# Reshaping a nanobody against an FF domain

Our target was an FF domain-containing protein from a protostome animal, and our binder was a nanobody, the single variable domain of a heavy-chain antibody.

Here is the target: MFHSLLNETEITLTSTWKEVKKQIREDQRFNKYSSSDRKREKEFTEYMHEKFVNAKADFRELLRETKVITYKTKKVVEENEGHLDDIEKVLENDKRFLTLDCVPEERRKILISHIDELDQKGIPPPPTATAPSHRGLK

And here is the starting nanobody: DVQLVESGGGVVQPGGSLRLSCVASGYTSGILGMGWYRQAPGKEREKVAHILLSSMTFYADSAKGRFTISRDESKNTVYLQMNSLRPEDTAAYYCRAKDYRLRVDYWGQGTLVTVSS

The two are predicted to dock like this:
């Protein structure tokens, strides 16, 4: 599949078809997939959509693992907006944060939404006996 | 390349209400926060209220309990509902938008609020 060629290619979330095409048009797999540039571009567009969805999902998982972000965080931010910068400083070396450097407005939007969601849920309810819901001790 | 246009200012009596509106147009995709500042004659510009997305709100002490900020993201519009107005609320009110992608601030031209008997 053309995705295998794309997986071997250096592609970031801001890569364009024109840029990626220049990197891969000499590869034998480029023409074997399709003789239509329109079909190749469509597959690239779908590949980029999946890549973006996965990057955002990975960042949301990072936020869920980040213990300094709690149901109380919204109030702290509302008292001191600079606290958002403090949180990002905690995250700044994680690959899942860095992958979204090209879209910092979307990254901050996800962070704000996560904080708002935790506030709306409040103190987590006690766990039920049906299934464990989080990783172990830390 | 973002333009902010305020409206809703005017003259009211003490205890009255006004609703300010600010519409952002142009390249607004990076705008996560919008808000209101004010400047009375002879005073420095001061923050009144700010909202991130449509949810996190920030108020100056002078505004708490009397003013409410809200935002309709689909219309790129922020509102300031001002109730129980006092003569000291008299000022030019300015809309501010922060573009997080470009890391720049945009300001409107201002709308005048006068509270007098």
């Amino acid at each position: 599949m053309f995705h295998s060629l794309l997986n071997e290619t250096e592609i970031t979330l801001t890569s364009t078809w024109k840029e990626v095409k220049k990197q891969i048009r000499e590869d034998q797999r480029f023409n074997k997939y399709s003789s239509s540039d329109r079909k190749r571009e469509k597959e690239f567009t779908e590949y980029m959509h999946e890549k973006f969805v996965n990057a955002k999902a990975d960042f949301r998982e990072l936020l869920r693992e980040t213990k300094v972000i709690t149901y109380k965080t919204k109030k702290v931010v509302e008292e001191n907006e600079g606290h958002l910068d403090d949180i990002e400083k905690v995250l700044e070396n994680d690959k899942r944060f860095l992958t979204l450097d090209c879209v910092p407005e979307e990254r901050r939007k996800i962070l704000i939404s996560h904080i708002d969601e935790l506030d709306q849920k409040g103190i987590p309810p006690p766990p039920t006996a049906t299934a464990p819901s989080h990783r172990g001790l830390k | 390349d973002v333009q902010l246009v305020e409206s809703g200012g005017g003259v009211v009596q003490p205890g009255g209400s006004l609703r300010l509106s600010c519409v952002a147009s142009g390249y607004t995709s990076g705008i996560l926060g919008m808000g209101w500042y004010r400047q009375a004659p002879g005073k420095e510009r001061e923050k009144v209220a700010h909202i991130l997305l449509s949810s996190m709100t920030f108020y100056a002490d002078s505004a708490k309990g009397r003013f409410t900020i809200s935002r309709d993201e689909s219309k790129n519009t922020v509102y300031l509902q001002m109730n129980s107005l006092r003569p000291e609320d008299t000022a030019a009110y300015y809309c501010r938008a922060k573009d997080y992608r470009l890391r720049v601030d945009y300001w409107g031209q201002g709308t005048l609020v006068t509270v007098s008997s």

The site was mostly helical, with hydrophobic residues such as V77, I112 and I115 among charged ones such as K74, E78, E81, E105, R108 and K109. The nanobody, numbered straight along its chain, reached it with all three CDR loops.

Keep in mind that every structure and ranking here came from computer prediction, and none from an experiment. A script chose the mutations, and each mutant was compared with the template, meaning the best design up to that point.

## CDR2 and its supporting residues

We began with T57K in CDR2, where the threonine only grazed the target's E78. The mutant ranked better and became the template. The lysine also only grazed E78, but the binder's S55 gained a hydrogen bond to the target's D116, and its M56 now packed against V77. The benefit may have come indirectly, from how the loop settled.

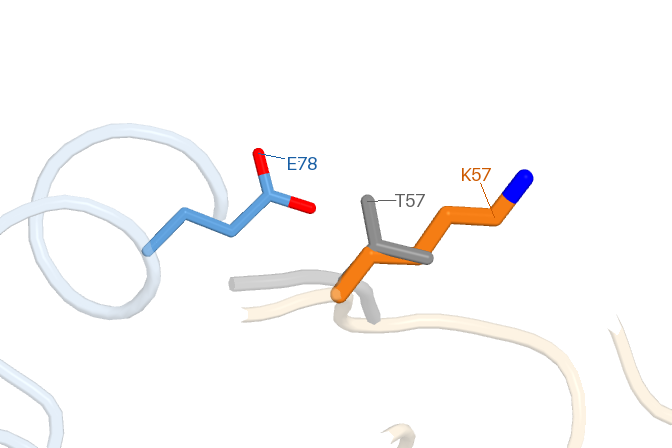
T57K beside the target's E78, with the old side chain in gray, the new one in orange and target residues in blue. Each close-up shows one of several predicted models, with close polar atoms joined by dashes; the description keeps to bonds found in a majority of the models.

Next came L52M, at a leucine resting on the target's I112. This ranked far worse, and no convincing bound arrangement emerged. Methionine is hydrophobic too, but longer and more flexible, so the compact, branched shape of leucine may have mattered.

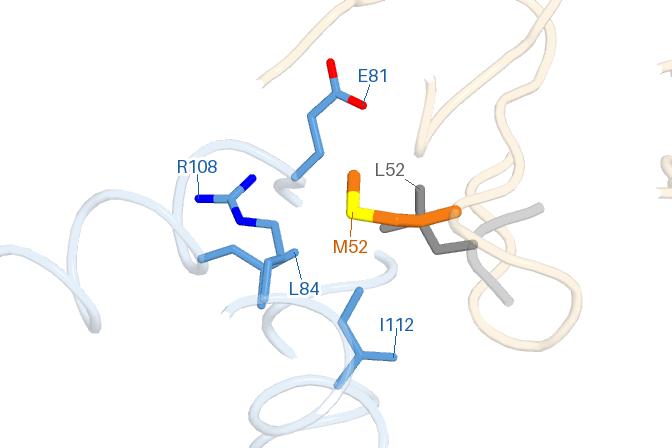
L52M with the target's E81, L84, R108 and I112.

Now take S29H+R96T. In CDR1, S29 brushed the target's E105 and K109, while R96 in CDR3 had no lasting contact. The pair ranked better and was carried forward. H29 merely brushed K109, and T96 made no steady contact. Elsewhere, the binder's L32 gained packing on the target's I112, and its L102 on E81. Its Y100 traded packing on R108 for a backbone hydrogen bond, and its R101 stopped packing on E105. With such indirect changes, neither mutation could claim the credit.

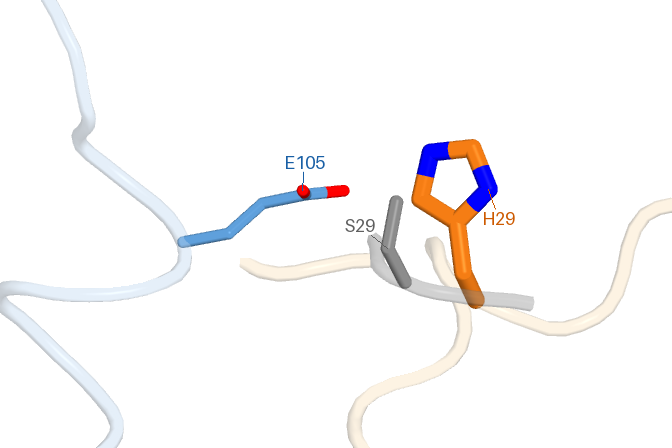
S29H near the target's E105.

K57T+K98T removed two lysines. By now K57 had a backbone hydrogen bond to the target's E78, and K98 in CDR3 formed a salt bridge with E81. The ranking fell sharply, and the model could not place the nanobody reliably. Threonine can keep a backbone bond but cannot form a salt bridge, which made K98T the likelier cause.

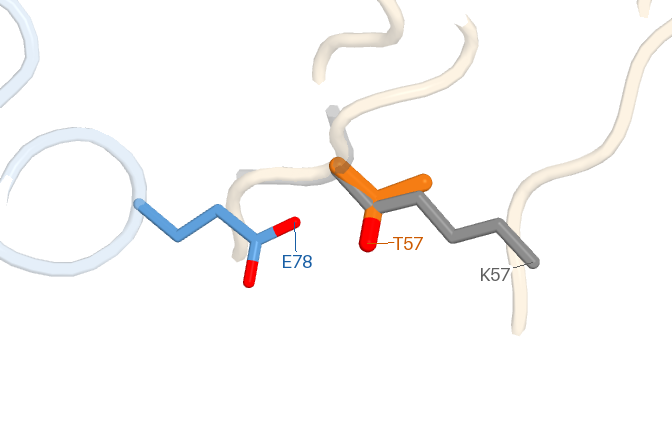
K57T, laid onto the template's pose, with the target's E78.

In S55Y+Y100Q, the serine had lain lightly against the target's K74, E78, I112 and D116. The CDR3 tyrosine had packed on P104 and E105, with a backbone hydrogen bond to R108. This mutant came out far worse, without a dependable pose. Added bulk in CDR2 or the loss of a ring against proline could each have contributed.

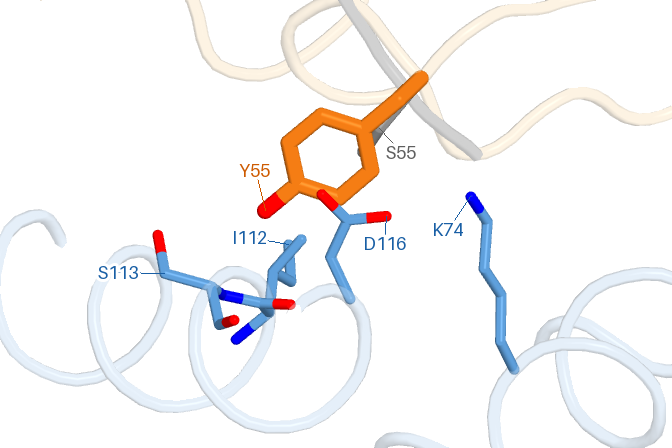
S55Y, laid onto the template's pose, with the target's K74, I112, S113 and D116.

What about S55Y+F58Y? It changed the same lightly touching serine, along with a phenylalanine packed against the target's V77, E78 and E81. It ranked worse. Y55 packed on the target's I112, S113 and D116, and hydrogen-bonded to S113 and, through backbone, to K74. Y58, however, kept only its packing on E78. Perhaps its hydroxyl fitted poorly, or Y55 displaced the loop.

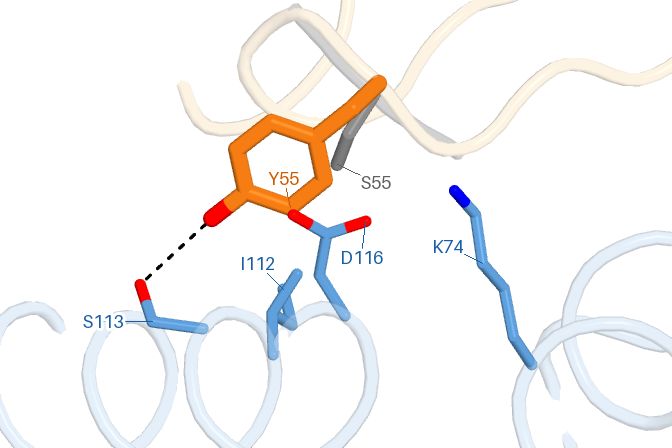
S55Y among the target's K74, I112, S113 and D116.

L52M then came up on the current template, where the leucine still rested on the target's I112. Again it ranked far worse, but this time we had a pose to inspect. Methionine kept the I112 contact, while the binder's H50 lost its hydrogen bond to E81 and its F58 came away from V77 and E81. The longer side chain seemed to disturb its neighbours.

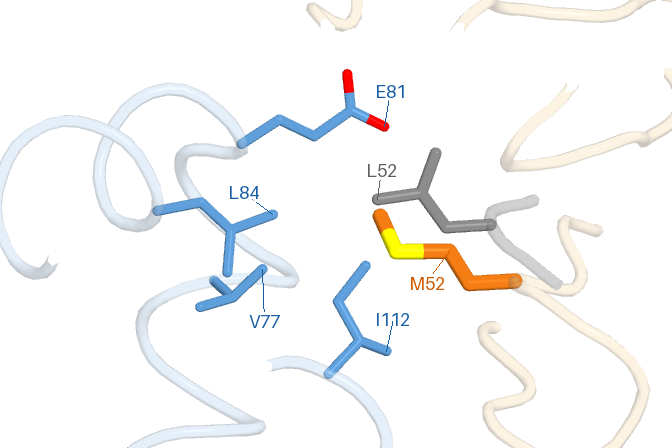
L52M with the target's V77, E81, L84 and I112.

G30S+K57T changed a CDR1 glycine that skimmed the target's E105 and the lysine with the backbone bond to E78. The ranking was about level, so the template stayed. S30 skimmed E105 too, and T57 kept the bond. Lysine at 57 thus looked dispensable in this setting, which strengthened the suspicion that K98T had caused the earlier drop.

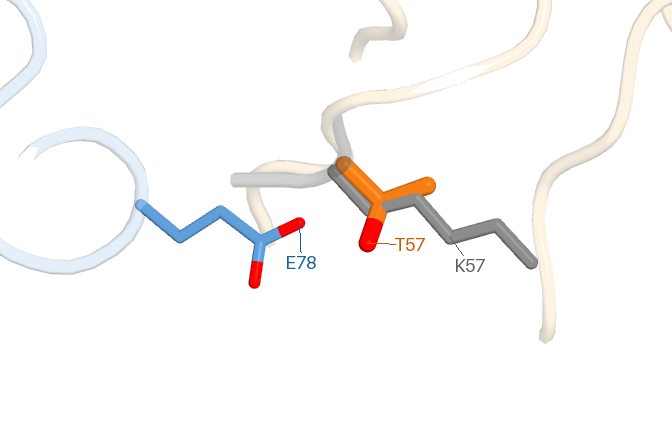
K57T beside the target's E78.

## The CDR3 tyrosine and the CDR2 patch

S55G+Y100F trimmed a hydroxyl from each of two residues: the serine near the target's D116, and the tyrosine that packed on P104 and E105 and bonded through backbone to R108. It ranked far worse and yielded no trustworthy complex. Keeping the ring was not enough in this pair, although a glycine might also have loosened CDR2.

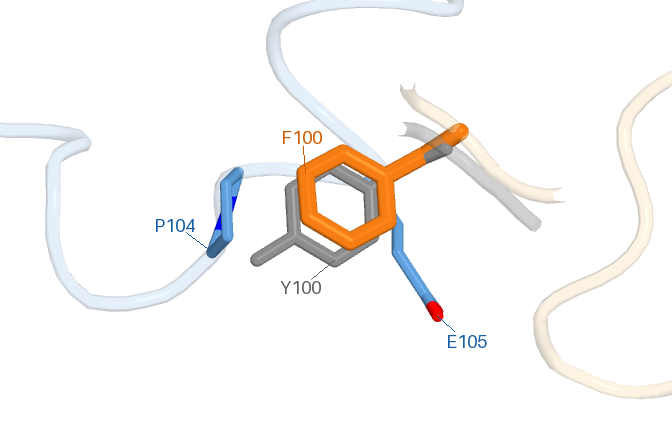
Y100F with the target's P104 and E105.

Consider S55A+F58D, which altered that serine and the phenylalanine lying across the target's V77, E78 and E81. The result was far worse, with the binding arrangement left uncertain. Aspartate would remove a broad hydrophobic surface and bring negative charge toward two glutamates. That was a plausible cause, though S55A could have contributed.

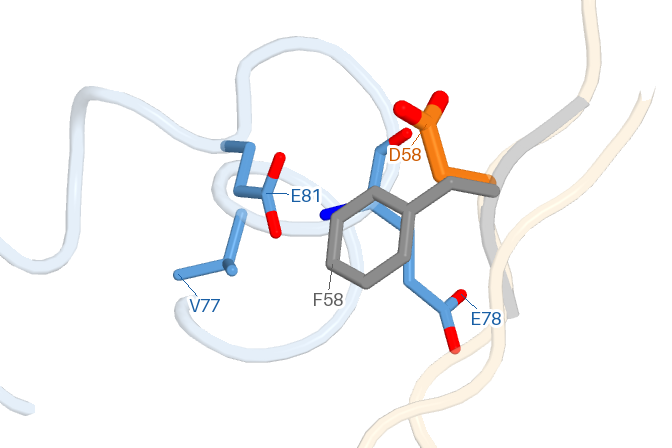
F58D, laid onto the template's pose, with the target's V77, E78 and E81.

G30F+S55Y put rings in place of two small residues, the glycine skimming the target's E105 and the serine at the edge of K74, E78, I112 and D116. It ranked worse. F30 packed on E105 and K109, and Y55 made the same contacts as before. But the binder's L32 lost its packing on K109, and its K57 lost the bond to E78. The rings may have made their contacts at the expense of the overall fit.

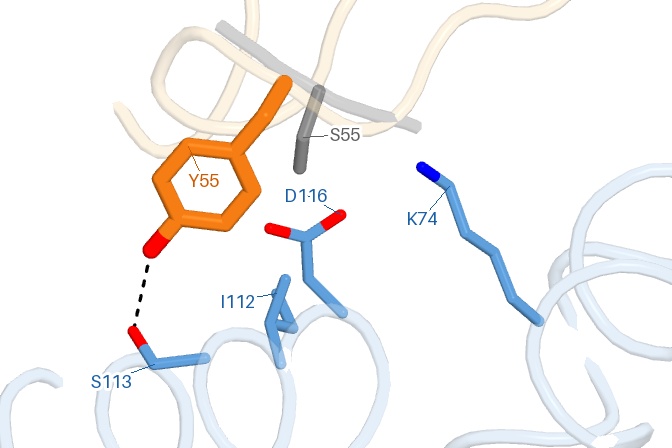
S55Y with the target's K74, I112, S113 and D116.

Y100R changed only the tyrosine that sat on the target's P104 and E105 and bonded to R108. On its own, it ranked far worse, and the prediction settled on no firm pose. You might expect arginine to suit E105, but it would also approach the positive R108 and give up the ring against proline.

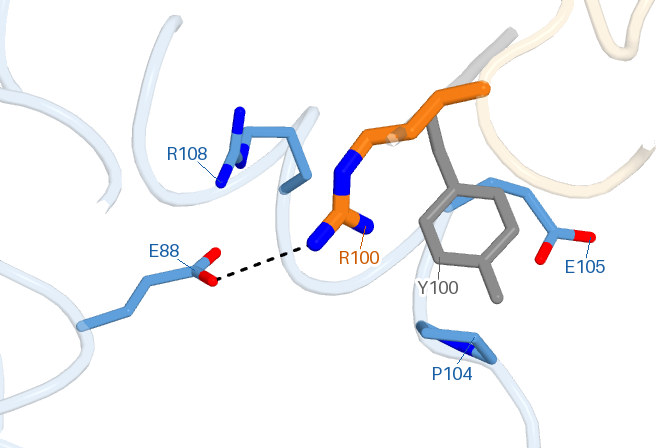
Y100R with the target's E88, P104, E105 and R108.

L53G removed a CDR2 side chain that packed against the target's K109 and I112. The mutant ranked better and took over as template. Glycine hardly reached I112, and the nanobody shifted. Its Y27 gained a hydrogen bond to the target's E105, its I31 a backbone bond to K109, and its L52 packing on E81. It gave up the contacts of L32 with K109, M56 with V77 and K57 with E78. The leucine had perhaps been propping the binder away from a more favorable position.

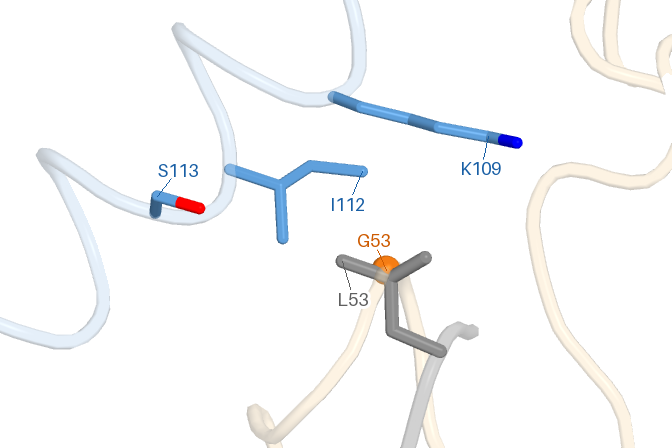
L53G with the target's K109, I112 and S113.

Then came M56G+Y100W. The methionine spanned the target's K74, I112, I115 and D116, and the tyrosine still met P104, E105 and R108. This one ranked far worse, with no reliable placement. Glycine would leave the hydrophobic patch uncovered and tryptophan might crowd the tyrosine's site, but the two effects could not be separated.

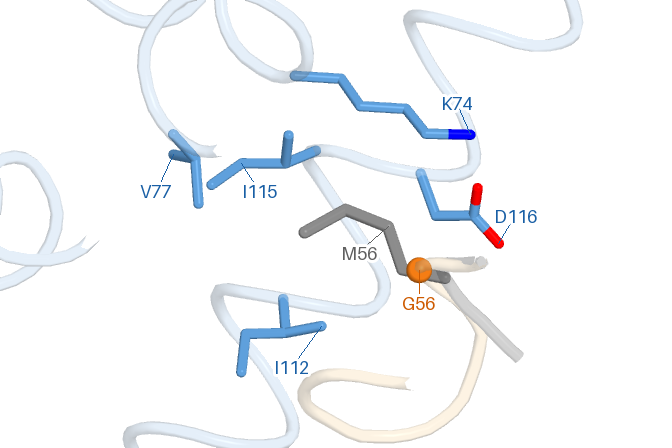
M56G, laid onto the template's pose, with the target's K74, V77, I112, I115 and D116.

L52Y+M56Y replaced the leucine, now on the target's E81 and I112, and that same methionine. It too finished far worse than the template and lacked a credible pose. Two rigid rings with polar tips may have been too much for a patch fitted by aliphatic side chains.

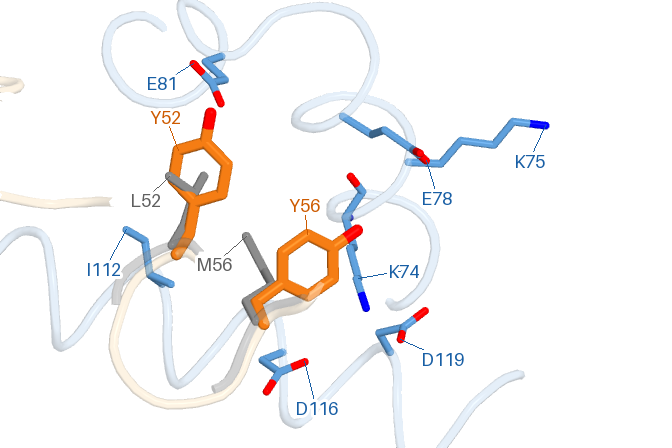
L52Y+M56Y, laid onto the template's pose, with the target's K74, K75, E78, E81, I112, D116 and D119.

## CDR1 and CDR3 around the target's R108

I31F+L32W enlarged two CDR1 residues. I31 had a backbone hydrogen bond to the target's K109, and L32 packed on R108 and I112. The pair ranked better and became the template. As the pose shifted, F31 only brushed K109, while W32 covered R108 and I112 and reached L84.

The binder's framework E73 gained a salt bridge to the target's K109, and its Y100 gained packing and a hydrogen bond with E88. Lost were the bonds from its Y27 to E105 and K57 to K74, and the packing of its L52 on E81. The broad indole plausibly filled the space between the target's helices, though W32 was never tested alone.

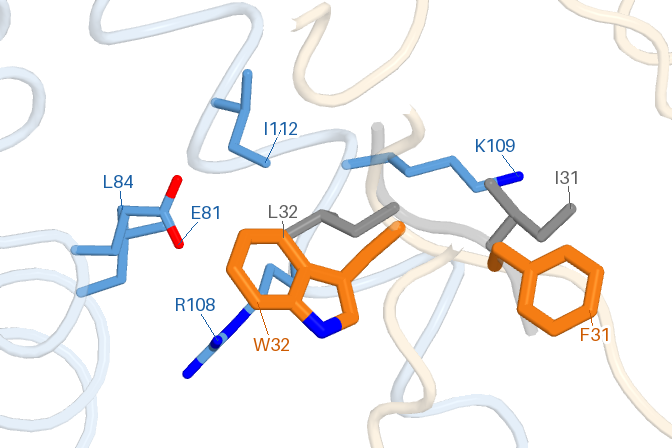
I31F+L32W with the target's E81, L84, R108, K109 and I112.

R103N changed a CDR3 arginine that formed a salt bridge with the target's D85 but also lay near the like charge of R108. The ranking hardly moved, and the template was kept. Asparagine made no steady contact, so losing an attraction and a repulsion may have roughly cancelled.

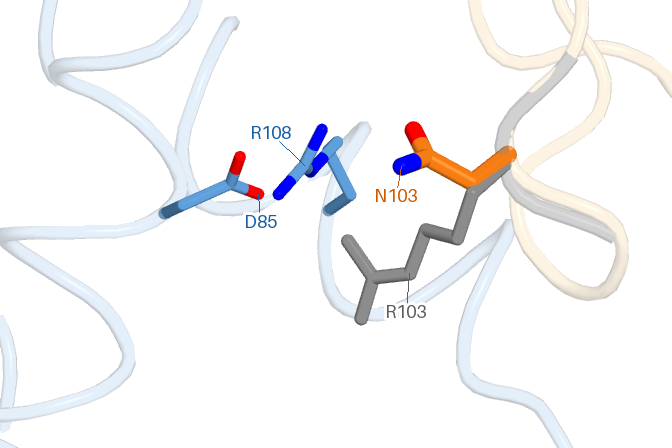
R103N with the target's D85 and R108.

F31L+W32F shrank the phenylalanine brushing the target's K109 and the tryptophan on L84, R108 and I112. It ranked far worse. L31 had no lasting contact, and F32 kept R108 and I112 but lost L84. The binder also lost the packing of H29 on E105 and of Y100 on E88, and the bond from R101 to the backbone of the target's C102. This suggested that the tryptophan's reach helped seat the whole interface, though F31L may have shared the blame.

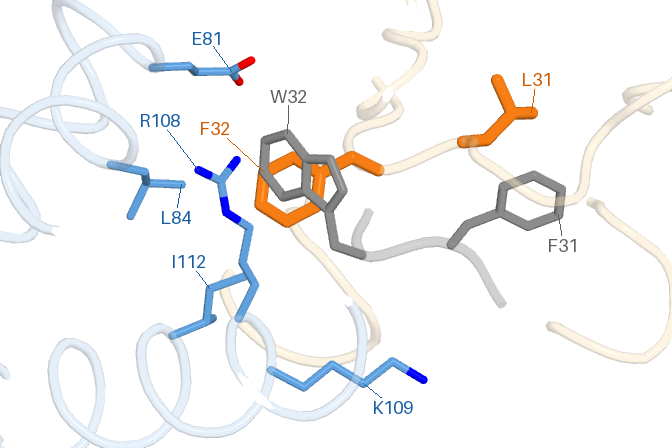
F31L+W32F with the target's E81, L84, R108, K109 and I112.

## What this target wants

The best design carried S29H+I31F+L32W+L53G+T57K+R96T. It ranked far better than the start, and its interface was predicted with confidence.

Its sequence was: DVQLVESGGGVVQPGGSLRLSCVASGYTHGFWGMGWYRQAPGKEREKVAHILGSSMKFYADSAKGRFTISRDESKNTVYLQMNSLRPEDTAAYYCTAKDYRLRVDYWGQGTLVTVSS

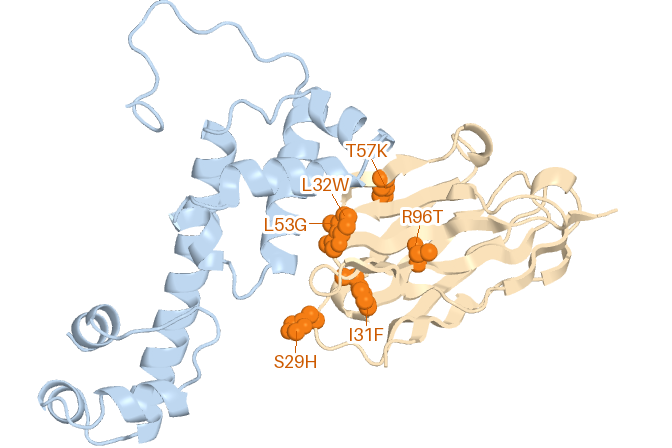
The whole final complex, with the target in pale blue, the binder in pale orange and side chains that differ from the start as orange spheres.

So what did the predictions favor? At the centre, they favored hydrophobic side chains of particular shapes around the target's I112: a broad tryptophan at binder position 32, reaching L84 and R108, a branched leucine at 52, and a flexible methionine at 56, reaching I115. Beside these, F58 lay against the target's K74 and E78, and glycine was preferred to leucine at 53.

Around that centre, they favored tyrosine at 100, with its ring over the target's P104, E105 and R108 and a hydrogen bond to E88, and serine at 55, bonded to D116. Every mutant that changed either ranked worse, though only Y100R was tested singly. Complementary charges completed the modelled interface, with the binder's K47 and K98 on the target's E81, its R101 on E105, and its E73 on K109. Positions 57 and 103 appeared more forgiving.

The predictions argued against methionine at 52 and arginine at 100. Less directly, from paired mutations, they argued against extra bulk in CDR2, an acid at 58 facing the target's glutamates, and smaller side chains at 32, 56 or 98. Above all, they favored side chains that let the loops sit well together, even when that meant giving up a contact.